# Editing a nanobody against a Roseburia redox-active disulfide protein

The target was redox-active disulfide protein 2, or possibly one domain of it, from an unclassified Roseburia. The site was a mostly helical surface, bordered by loops and a strand, that mixed hydrophobic and charged side chains.

Target sequence: MKKELLNVKVVGRGCDKYFELLGIVQKAFHNKKQMVTIEEVNNEKEISRLGIRQMPALLVDGRMVVQGTTFETGMVMNALKEM

Starting nanobody sequence: DVQLVESGGGLVQAGGSLRLSCAASGFTSDFNVMYWGRQAPGKGREWVSGIITYTGYIAYASSVKGRFTISRDNAKNTLYLQMNNLKPEDTALYYCVKLVFVDVDDKDFALLFTYWGQGTQVTVSS

The two are predicted to dock like this:
Amino acid sequence: MKKELLNVKVVGRGCDKYFELLGIVQKAFHNKKQMVTIEEVNNEKEISRLGIRQMPALLVDGRMVVQGTTFETGMVMNALKEM
Amino acid sequence: DVQLVESGGGLVQAGGSLRLSCAASGFTSDFNVMYWGRQAPGKGREWVSGIITYTGYIAYASSVKGRFTISRDNAKNTLYLQMNNLKPEDTALYYCVKLVFVDVDDKDFALLFTYWGQGTQVTVSS
Repeated sequence: MKKELLNVKVVGRGCDKYFELLGIVQKAFHNKKQMVTIEEVNNEKEISRLGIRQMPALLVDGRMVVQGTTFETGMVMNALKEM
Repeated sequence: DVQLVESGGGLVQAGGSLRLSCAASGFTSDFNVMYWGRQAPGKGREWVSGIITYTGYIAYASSVKGRFTISRDNAKNTLYLQMNNLKPEDTALYYCVKLVFVDVDDKDFALLFTYWGQGTQVTVSS
């Protein structure tokens, strides 16, 4: 179910896979009518509070969509579209 | 033909500065991700700094934050890395990477293509 405003958290510490995931998320909502808040989470206290075990991670409205480095563009974009 | 070419490397004393360039040619997308990586001899690759070109979002690895500045000249399709206060541990082959998103017809997703430059050597003497 789509909300009027999606909360998207991209979690990680500056590495290539984190930056790639952030790019995929921004591409997925580029020129789309869906309103989103894209929040980068790189604070250790917040990462621990969210229960993240592998980085990078992607949460949409609190739901874990990606955790770890094995994601691919099509998988991520398709998952974001279905929300 | 798509191509990424790095330049500006060299030998410099600790505390010095260098400016690296990555000239991109043959690319047509305006939404892409570019970044600098580096690889020291016998070490794995390390991400240094990146930019998402459409949004202008910029990030740095903690090891270079405050010393390195990434920038882009859109007219010249060139990515830069200004490196200040260089240290011996910055010695590495520096390469640029471009992630290009290609939209797929009749679908609401994209394919990702990754392009690599050959690299330019930076050597920092103590």

All structures, and all judgments of whether binding rose, fell or held, were computed rather than measured. Residues were numbered sequentially along each chain, without an antibody numbering scheme.

At the start, the binder's Val33, Trp47, Ile52, Tyr57 and Ala59 surrounded target Phe19. The third of its binding loops (CDR1 to CDR3) reached across to target Thr73, Met77 and Lys81. Each round edited the best binder so far, called the working design.

## Round 1

As a variant of the working design, Phe31→His with Tyr35→Ser and Tyr57→Asp was predicted to be a much weaker binder. No reliable pose emerged. In CDR1, Phe31 had rested against target Gln26, Lys27 and His30, and Tyr35 against target Asp16. In CDR2, Tyr57 had covered target Phe19 and Leu22 and hydrogen-bonded to target Glu40, which an aspartate might repel.

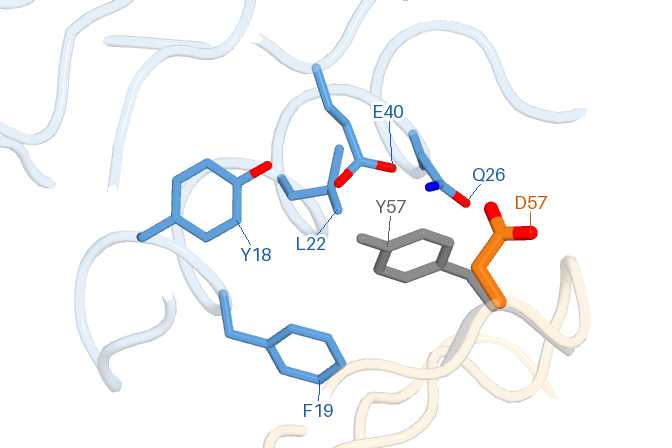
Tyr57→Asp overlaid on the earlier pose near target Phe19, Leu22 and Glu40, with the old side chain gray, the new one orange and target residues blue. Dashes in these pictures mark polar contacts in a single prediction; the discussion ignores those that don't recur across predictions.

## Round 2

For this binder, Gly50→Asn with Tyr57→Met was predicted to hinder binding greatly. Asn50, in CDR2, met target Phe19 and hydrogen-bonded to target Glu40, but Met57 gave up the tyrosine's contacts for target Ile38. The pose shifted, and binder Trp47 lost target Cys15 and Asp16. The new hydrogen bond apparently could not compensate.

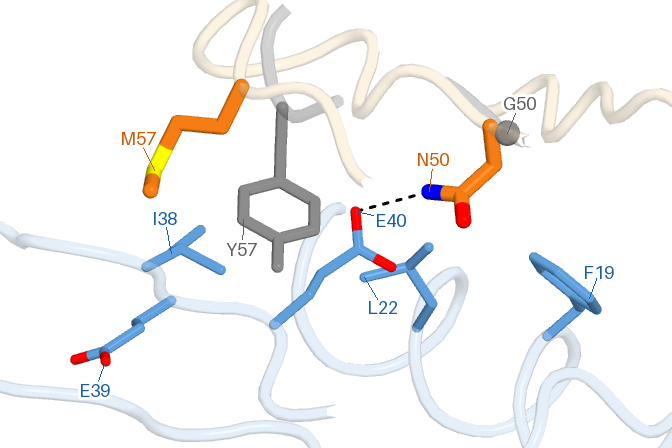
Tyr57→Met and Gly50→Asn near target Phe19, Ile38 and Glu40, with the old binder overlaid on the new pose.

## Round 3

With Tyr54→Trp, Thr55→Pro and Phe109→Tyr present, the binder's hold was expected to loosen. In CDR2, the larger Trp54 extended beyond target His30 to Gln26, Phe29 and Val36. Pro55, lacking a hydroxyl, lost the hydrogen bond to target Gln26 and met target Ile38. In CDR3, Tyr109 only grazed the target, and Ala110 left target Met77, so gains on one side came with losses on the other.

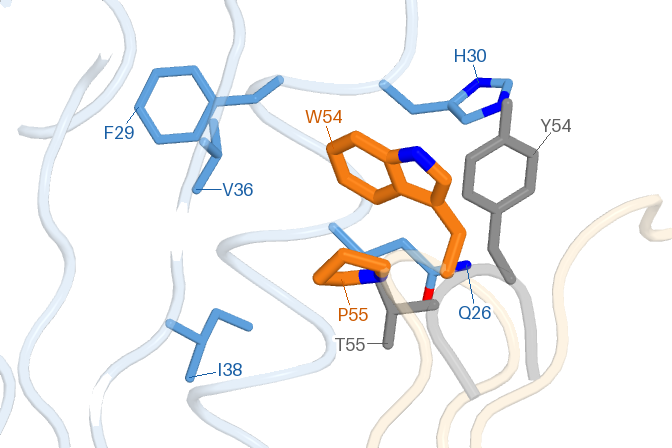
Tyr54→Trp and Thr55→Pro near target Gln26, His30 and Ile38, with the old binder overlaid on the new pose.

## Round 4

Phe101→Tyr, Asp103→Glu and Phe109→Arg were assessed together in CDR3: predicted binding worsened sharply. Tyr101 hydrogen-bonded to the backbone of target Glu20 but lost the phenylalanine's contact with target Lys27. The longer Glu103 formed its salt bridge with target Lys81 instead of Lys27, while Arg109 remained peripheral. Weaker engagement of that Lys27 may have outweighed the new polar contacts.

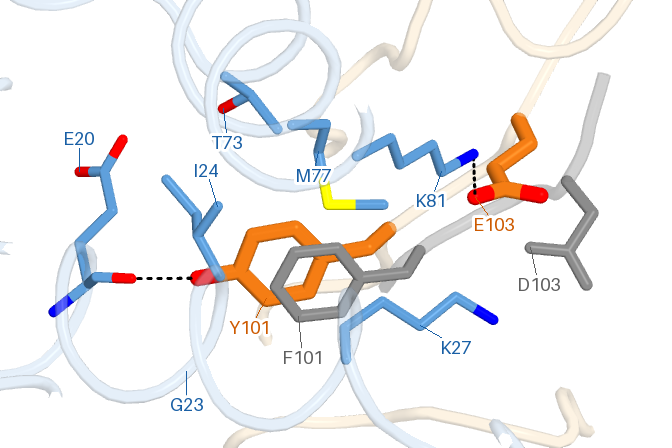
Phe101→Tyr and Asp103→Glu beside target Glu20, Lys27 and Lys81.

## Round 5

The variant carrying Thr55→Pro, Leu99→Asn and Asp108→Glu was predicted to bind far more weakly. It could not be placed reliably. Thr55 had hydrogen-bonded to target Gln26, while in CDR3 Leu99 had touched target Glu20 and Asp108 target Lys81. The loss could not be assigned to one edit.

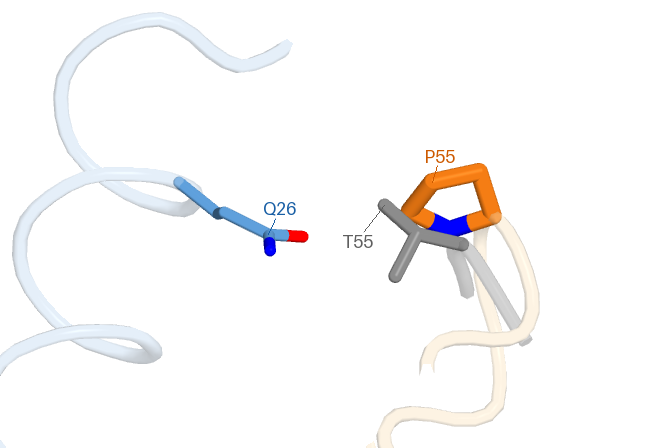
Thr55→Pro overlaid on the earlier pose beside target Gln26.

## Round 6

Leu99→Asp, Asp103→Gly and Ala110→Gly were predicted to impair binding severely, and the pose was uncertain. The edits put an acid where leucine had met target Glu20 and removed the side chains engaging target Lys27 and Met77. The glycines may also have made CDR3 more flexible.

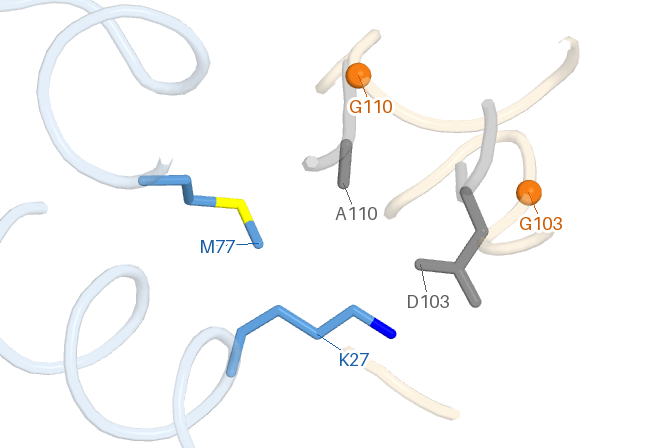
Ala110→Gly and Asp103→Gly overlaid on the earlier pose near target Lys27 and Met77.

## Round 7

Given Phe31→Glu, Gly50→Pro and Ala110→Val, the modelled hold loosened greatly. Glu31 traded the ring's broad contact for a salt bridge with target Lys27, and Val110 moved from target Met77 to Lys27 and Thr73. Pro50 pressed against target Phe19, while binder Val33 and Ile52 lost it, suggesting that added bulk at position 50 displaced useful neighbors.

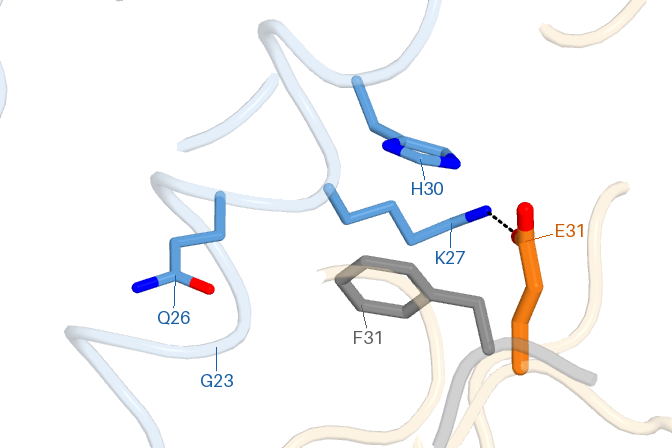
Phe31→Glu beside target Gln26, Lys27 and His30.

## Round 8

Phe31→Tyr, Ile52→Val and Asp103→Tyr came next: computed binding fell steeply. The model gave no dependable pose. Valine shortened a CDR2 side chain that had spanned target Phe19, Leu22 and Gln26, and the neutral Tyr103 could not preserve the salt bridge with target Lys27.

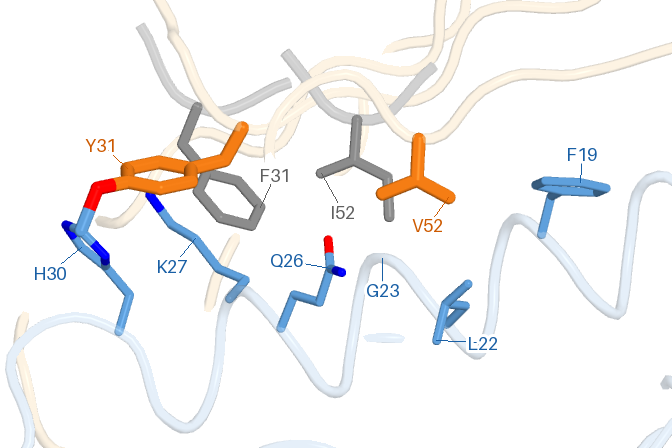
Phe31→Tyr and Ile52→Val near target Phe19, Leu22, Gln26 and Lys27.

## Round 9

As a variant of the working design, Phe31→Tyr with Tyr57→Arg and Ala110→Thr was a weaker predicted binder. Tyr31 hydrogen-bonded to the backbone of target Gly23 and Lys27 but left target His30, and Thr110 retained target Met77. Arg57 formed a salt bridge with target Glu40 yet lost target Phe19 and Leu22. Charge pairing seemed an inadequate substitute for the ring's hydrophobic cover.

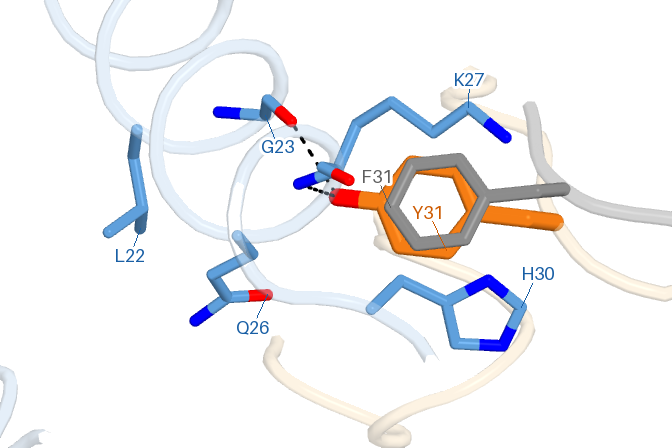
Phe31→Tyr beside target Gly23, Lys27 and His30.

## Round 10

For this binder, Thr55→Arg, Phe101→Val and Ala110→Gly were predicted to hinder binding greatly. No trustworthy pose was obtained. Valine offered less surface than the ring that had spanned target Ile24, Lys27 and Thr73. The other edits removed the side chains meeting target Gln26 and Met77, so any of them could have contributed.

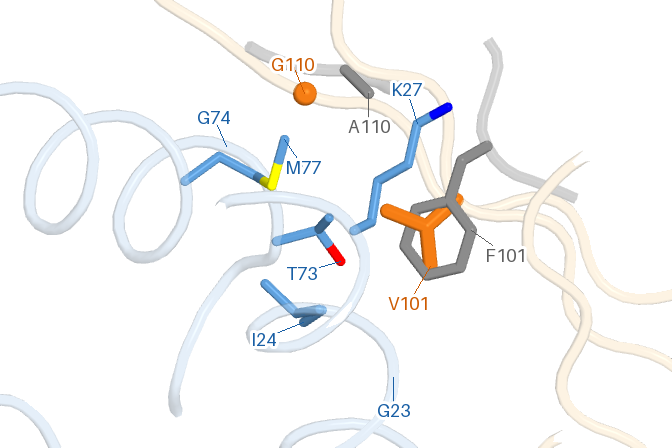
Phe101→Val and Ala110→Gly near target Ile24, Lys27, Thr73 and Met77.

## Round 11

With Tyr57→Phe, Leu99→Lys and Leu112→Ile present, the hold was expected to loosen considerably. Phe57 kept the ring contacts but had no hydroxyl to bond with target Glu40. Lys99 formed salt bridges with target Asp16 and Glu20, and Ile112, in CDR3, added target Ile24. Elsewhere, binder Phe31 lost target His30 and binder Phe101 lost target Thr73. These losses, or the cost of stripping water from charged groups, may have offset the gains.

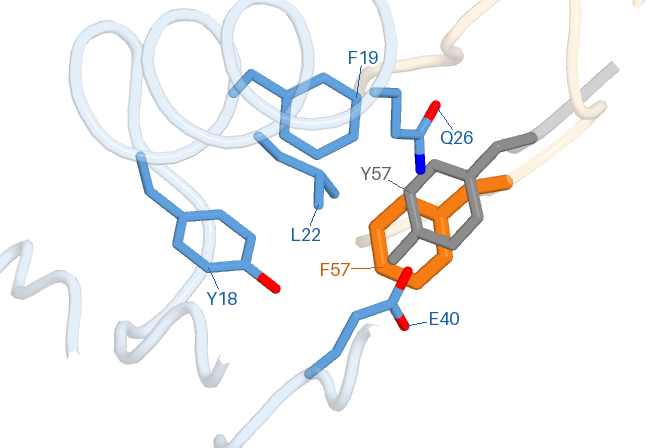
Tyr57→Phe beside target Phe19, Leu22 and Glu40.

## Round 12

Ile51→Leu and Phe109→Tyr were assessed together: predicted binding improved. Position 51, in CDR2, only brushed target Phe19 before and after. Tyr109 settled against target Met77, which the phenylalanine had merely grazed, and neighboring Asp108 gained a salt bridge with target Lys81. A better-seated CDR3 was a plausible explanation, although Tyr109 had not made this contact in round 3. Both edits entered the working design.

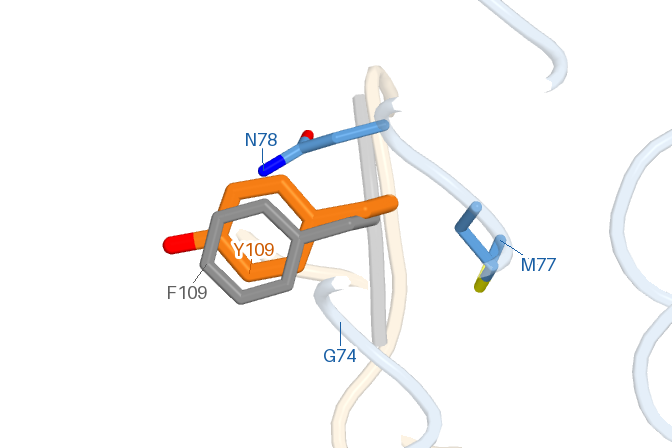
Phe109→Tyr beside target Gly74, Met77 and Asn78.

## Round 13

The variant carrying Gly50→Pro and Phe101→Tyr was predicted to be a far weaker binder. Its placement was unresolved. Proline restricted the backbone near target Phe19, and tyrosine added a hydroxyl to a ring lying against target Gly23, Ile24, Lys27 and Thr73. Each had appeared in an earlier losing variant, but neither was tested alone.

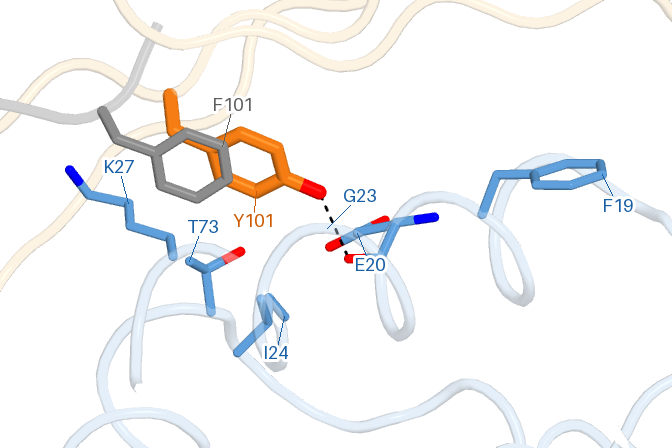
Phe101→Tyr near target Gly23, Ile24, Lys27 and Thr73.

## Round 14

Tyr57→Phe, Lys107→Asp and Ala110→Ser were predicted to hinder binding. Phe57 again lacked the hydrogen bond to target Glu40, while Ser110 retained target Met77. In CDR3, Asp107 lost the backbone hydrogen bond that lysine had made to target Lys32, and Asp108 lost its salt bridge with target Lys81. The missing polar links probably explained the decline.

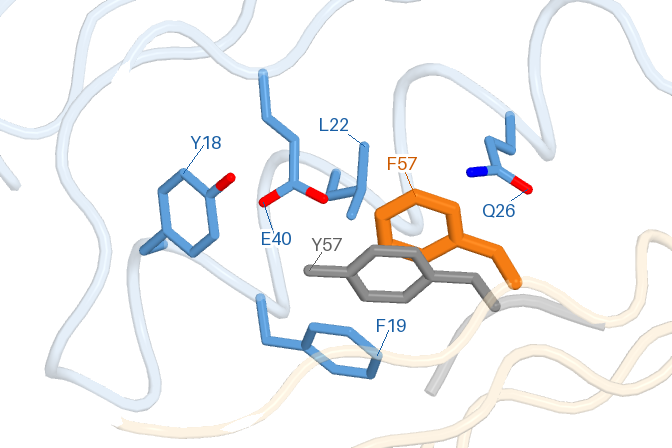
Tyr57→Phe near target Tyr18, Phe19, Leu22 and Glu40.

## Round 15

Given Leu51→Ile, Tyr54→Phe and Leu99→Ser, the binder's hold was expected to stay about the same. The restored Ile51 remained marginal. Phe54 extended from target His30 to Gln26 and Lys27, whereas the small Ser99 lost target Glu20. Either these effects cancelled or each was minor, and the edits were not kept.

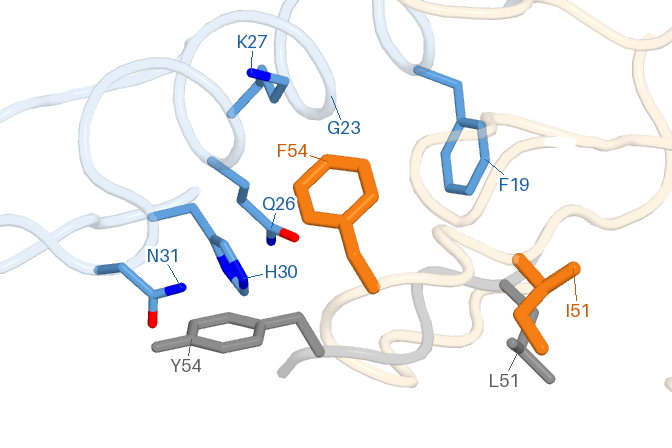
Tyr54→Phe and Leu51→Ile near target Phe19, Gln26, Lys27 and His30.

## Round 16

Asp30→Glu, Tyr57→Ile and Leu99→Ala followed: modelled binding worsened sharply. Glu30, in CDR1, preserved a hydrogen bond to target His30. Ile57 only skimmed the tyrosine's former partners, Ala99 lost target Glu20, and the pose shifted. Because a small residue at position 99 had been tolerated in round 15, Ile57 was the likelier cause.

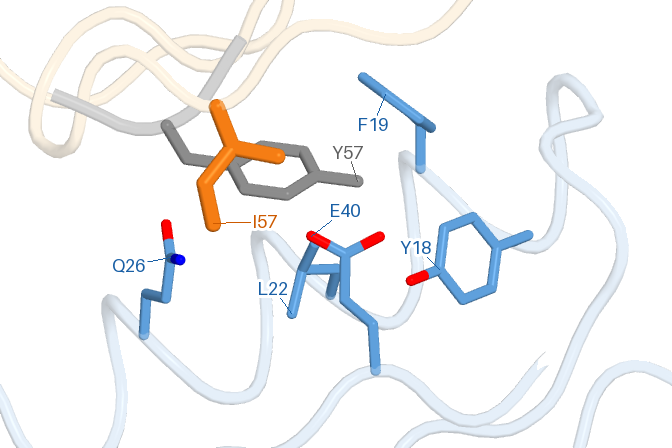
Tyr57→Ile beside target Phe19, Leu22, Gln26 and Glu40.

## Round 17

As a variant of the working design, Tyr54→Lys with Asp103→Tyr was a much weaker predicted binder. No convincing pose was found. The edits replaced the ring against target His30 with a positive charge and removed the acid paired with target Lys27. Both plausibly suited this lysine-bearing patch poorly.

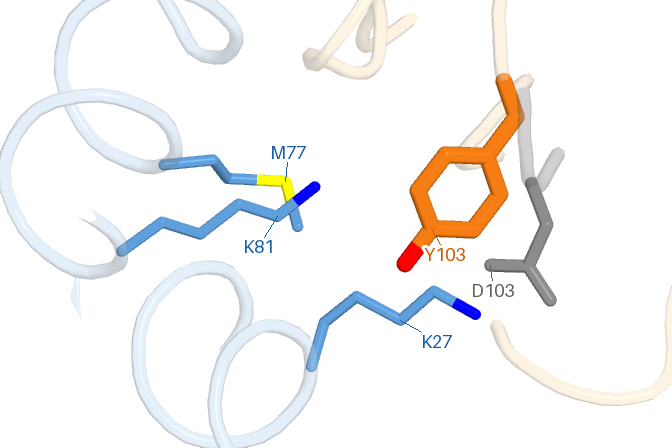
Asp103→Tyr near target Lys27, Met77 and Lys81.

## Round 18

For this binder, Leu51→Ile with Tyr57→Val was predicted to hinder binding greatly. Ile51 again only brushed target Phe19. The short Val57 lost target Phe19 and Glu40 and scarcely reached target Leu22. Since Ile51 had been present in the starting design and the neutral round 15 variant, losing the tyrosine probably accounted for most of the drop.

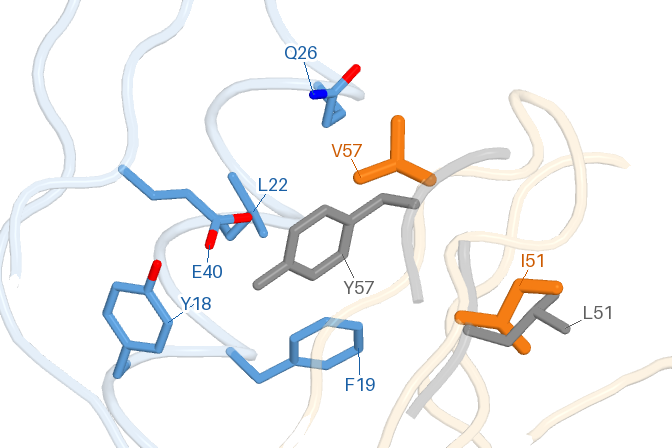
Tyr57→Val and Leu51→Ile near target Phe19, Leu22 and Glu40.

## Round 19

With Val33→Ile, Tyr54→Phe and Lys107→Asp present, the binder's hold was expected to tighten. The longer Ile33, in CDR1, kept target Phe19 and added target Glu20 and Gly23. Phe54 again spread across target Gln26, Lys27 and His30, and Asp107 this time retained the backbone hydrogen bond to target Lys32. Closer packing along the helix seemed to outweigh losses that included binder Asp30's hydrogen bond to target His30. No edit was isolated, and all were kept.

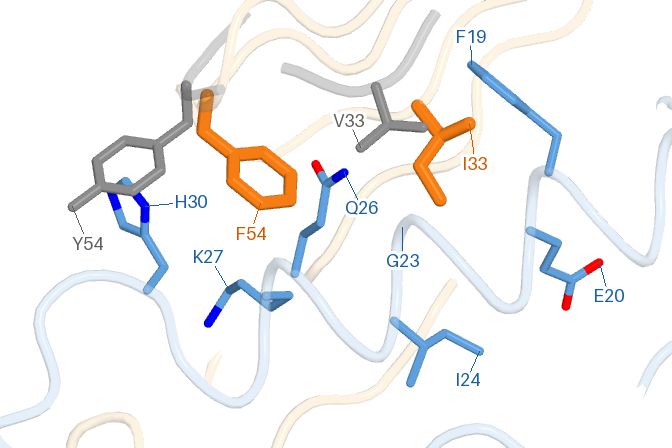
Val33→Ile and Tyr54→Phe beside target Phe19, Gly23, Gln26 and His30.

## The final design

The best design combined Val33→Ile, Ile51→Leu, Tyr54→Phe, Lys107→Asp and Phe109→Tyr. It was predicted to bind far better than the start, and its interface was modelled with confidence. In that model, Tyr109 lay against target Gly74.

Final nanobody sequence: DVQLVESGGGLVQAGGSLRLSCAASGFTSDFNIMYWGRQAPGKGREWVSGLITFTGYIAYASSVKGRFTISRDNAKNTLYLQMNNLKPEDTALYYCVKLVFVDVDDDDYALLFTYWGQGTQVTVSS

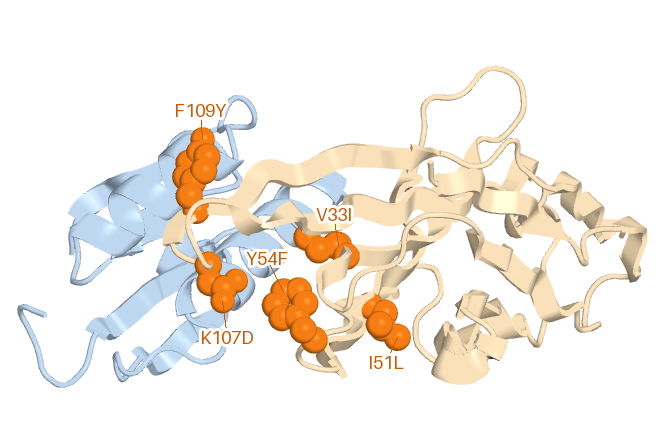
The final complex, with the target pale blue, the binder pale orange and side chains that differ from the start as orange spheres.

## What the predictions favored

The predictions favored hydrophobic cover around target Phe19, supplied by binder Ile33, Trp47, Ile52, Tyr57 and Ala59, with glycine left at position 50. Tyr57 had the most support: its ring covered target Phe19 and Leu22 while its hydroxyl reached target Glu40, and every variant replacing it fared worse.

Farther along the helix, they favored phenylalanines at binder positions 31, 54 and 101 around target Lys27, with the short acid Asp103 pairing with that lysine and Thr55 hydrogen-bonding to target Gln26. Toward target Thr73, Gly74 and Met77, the preferred CDR3 offered aromatic Tyr109, small Ala110 and aliphatic Leu112.

The changes to avoid were trading interface rings for charged or smaller side chains, removing Asp103, and introducing proline into CDR2 or glycine into CDR3. New salt bridges often failed to compensate for lost packing. Because edits always came in groups, these preferences for individual positions remained inferences.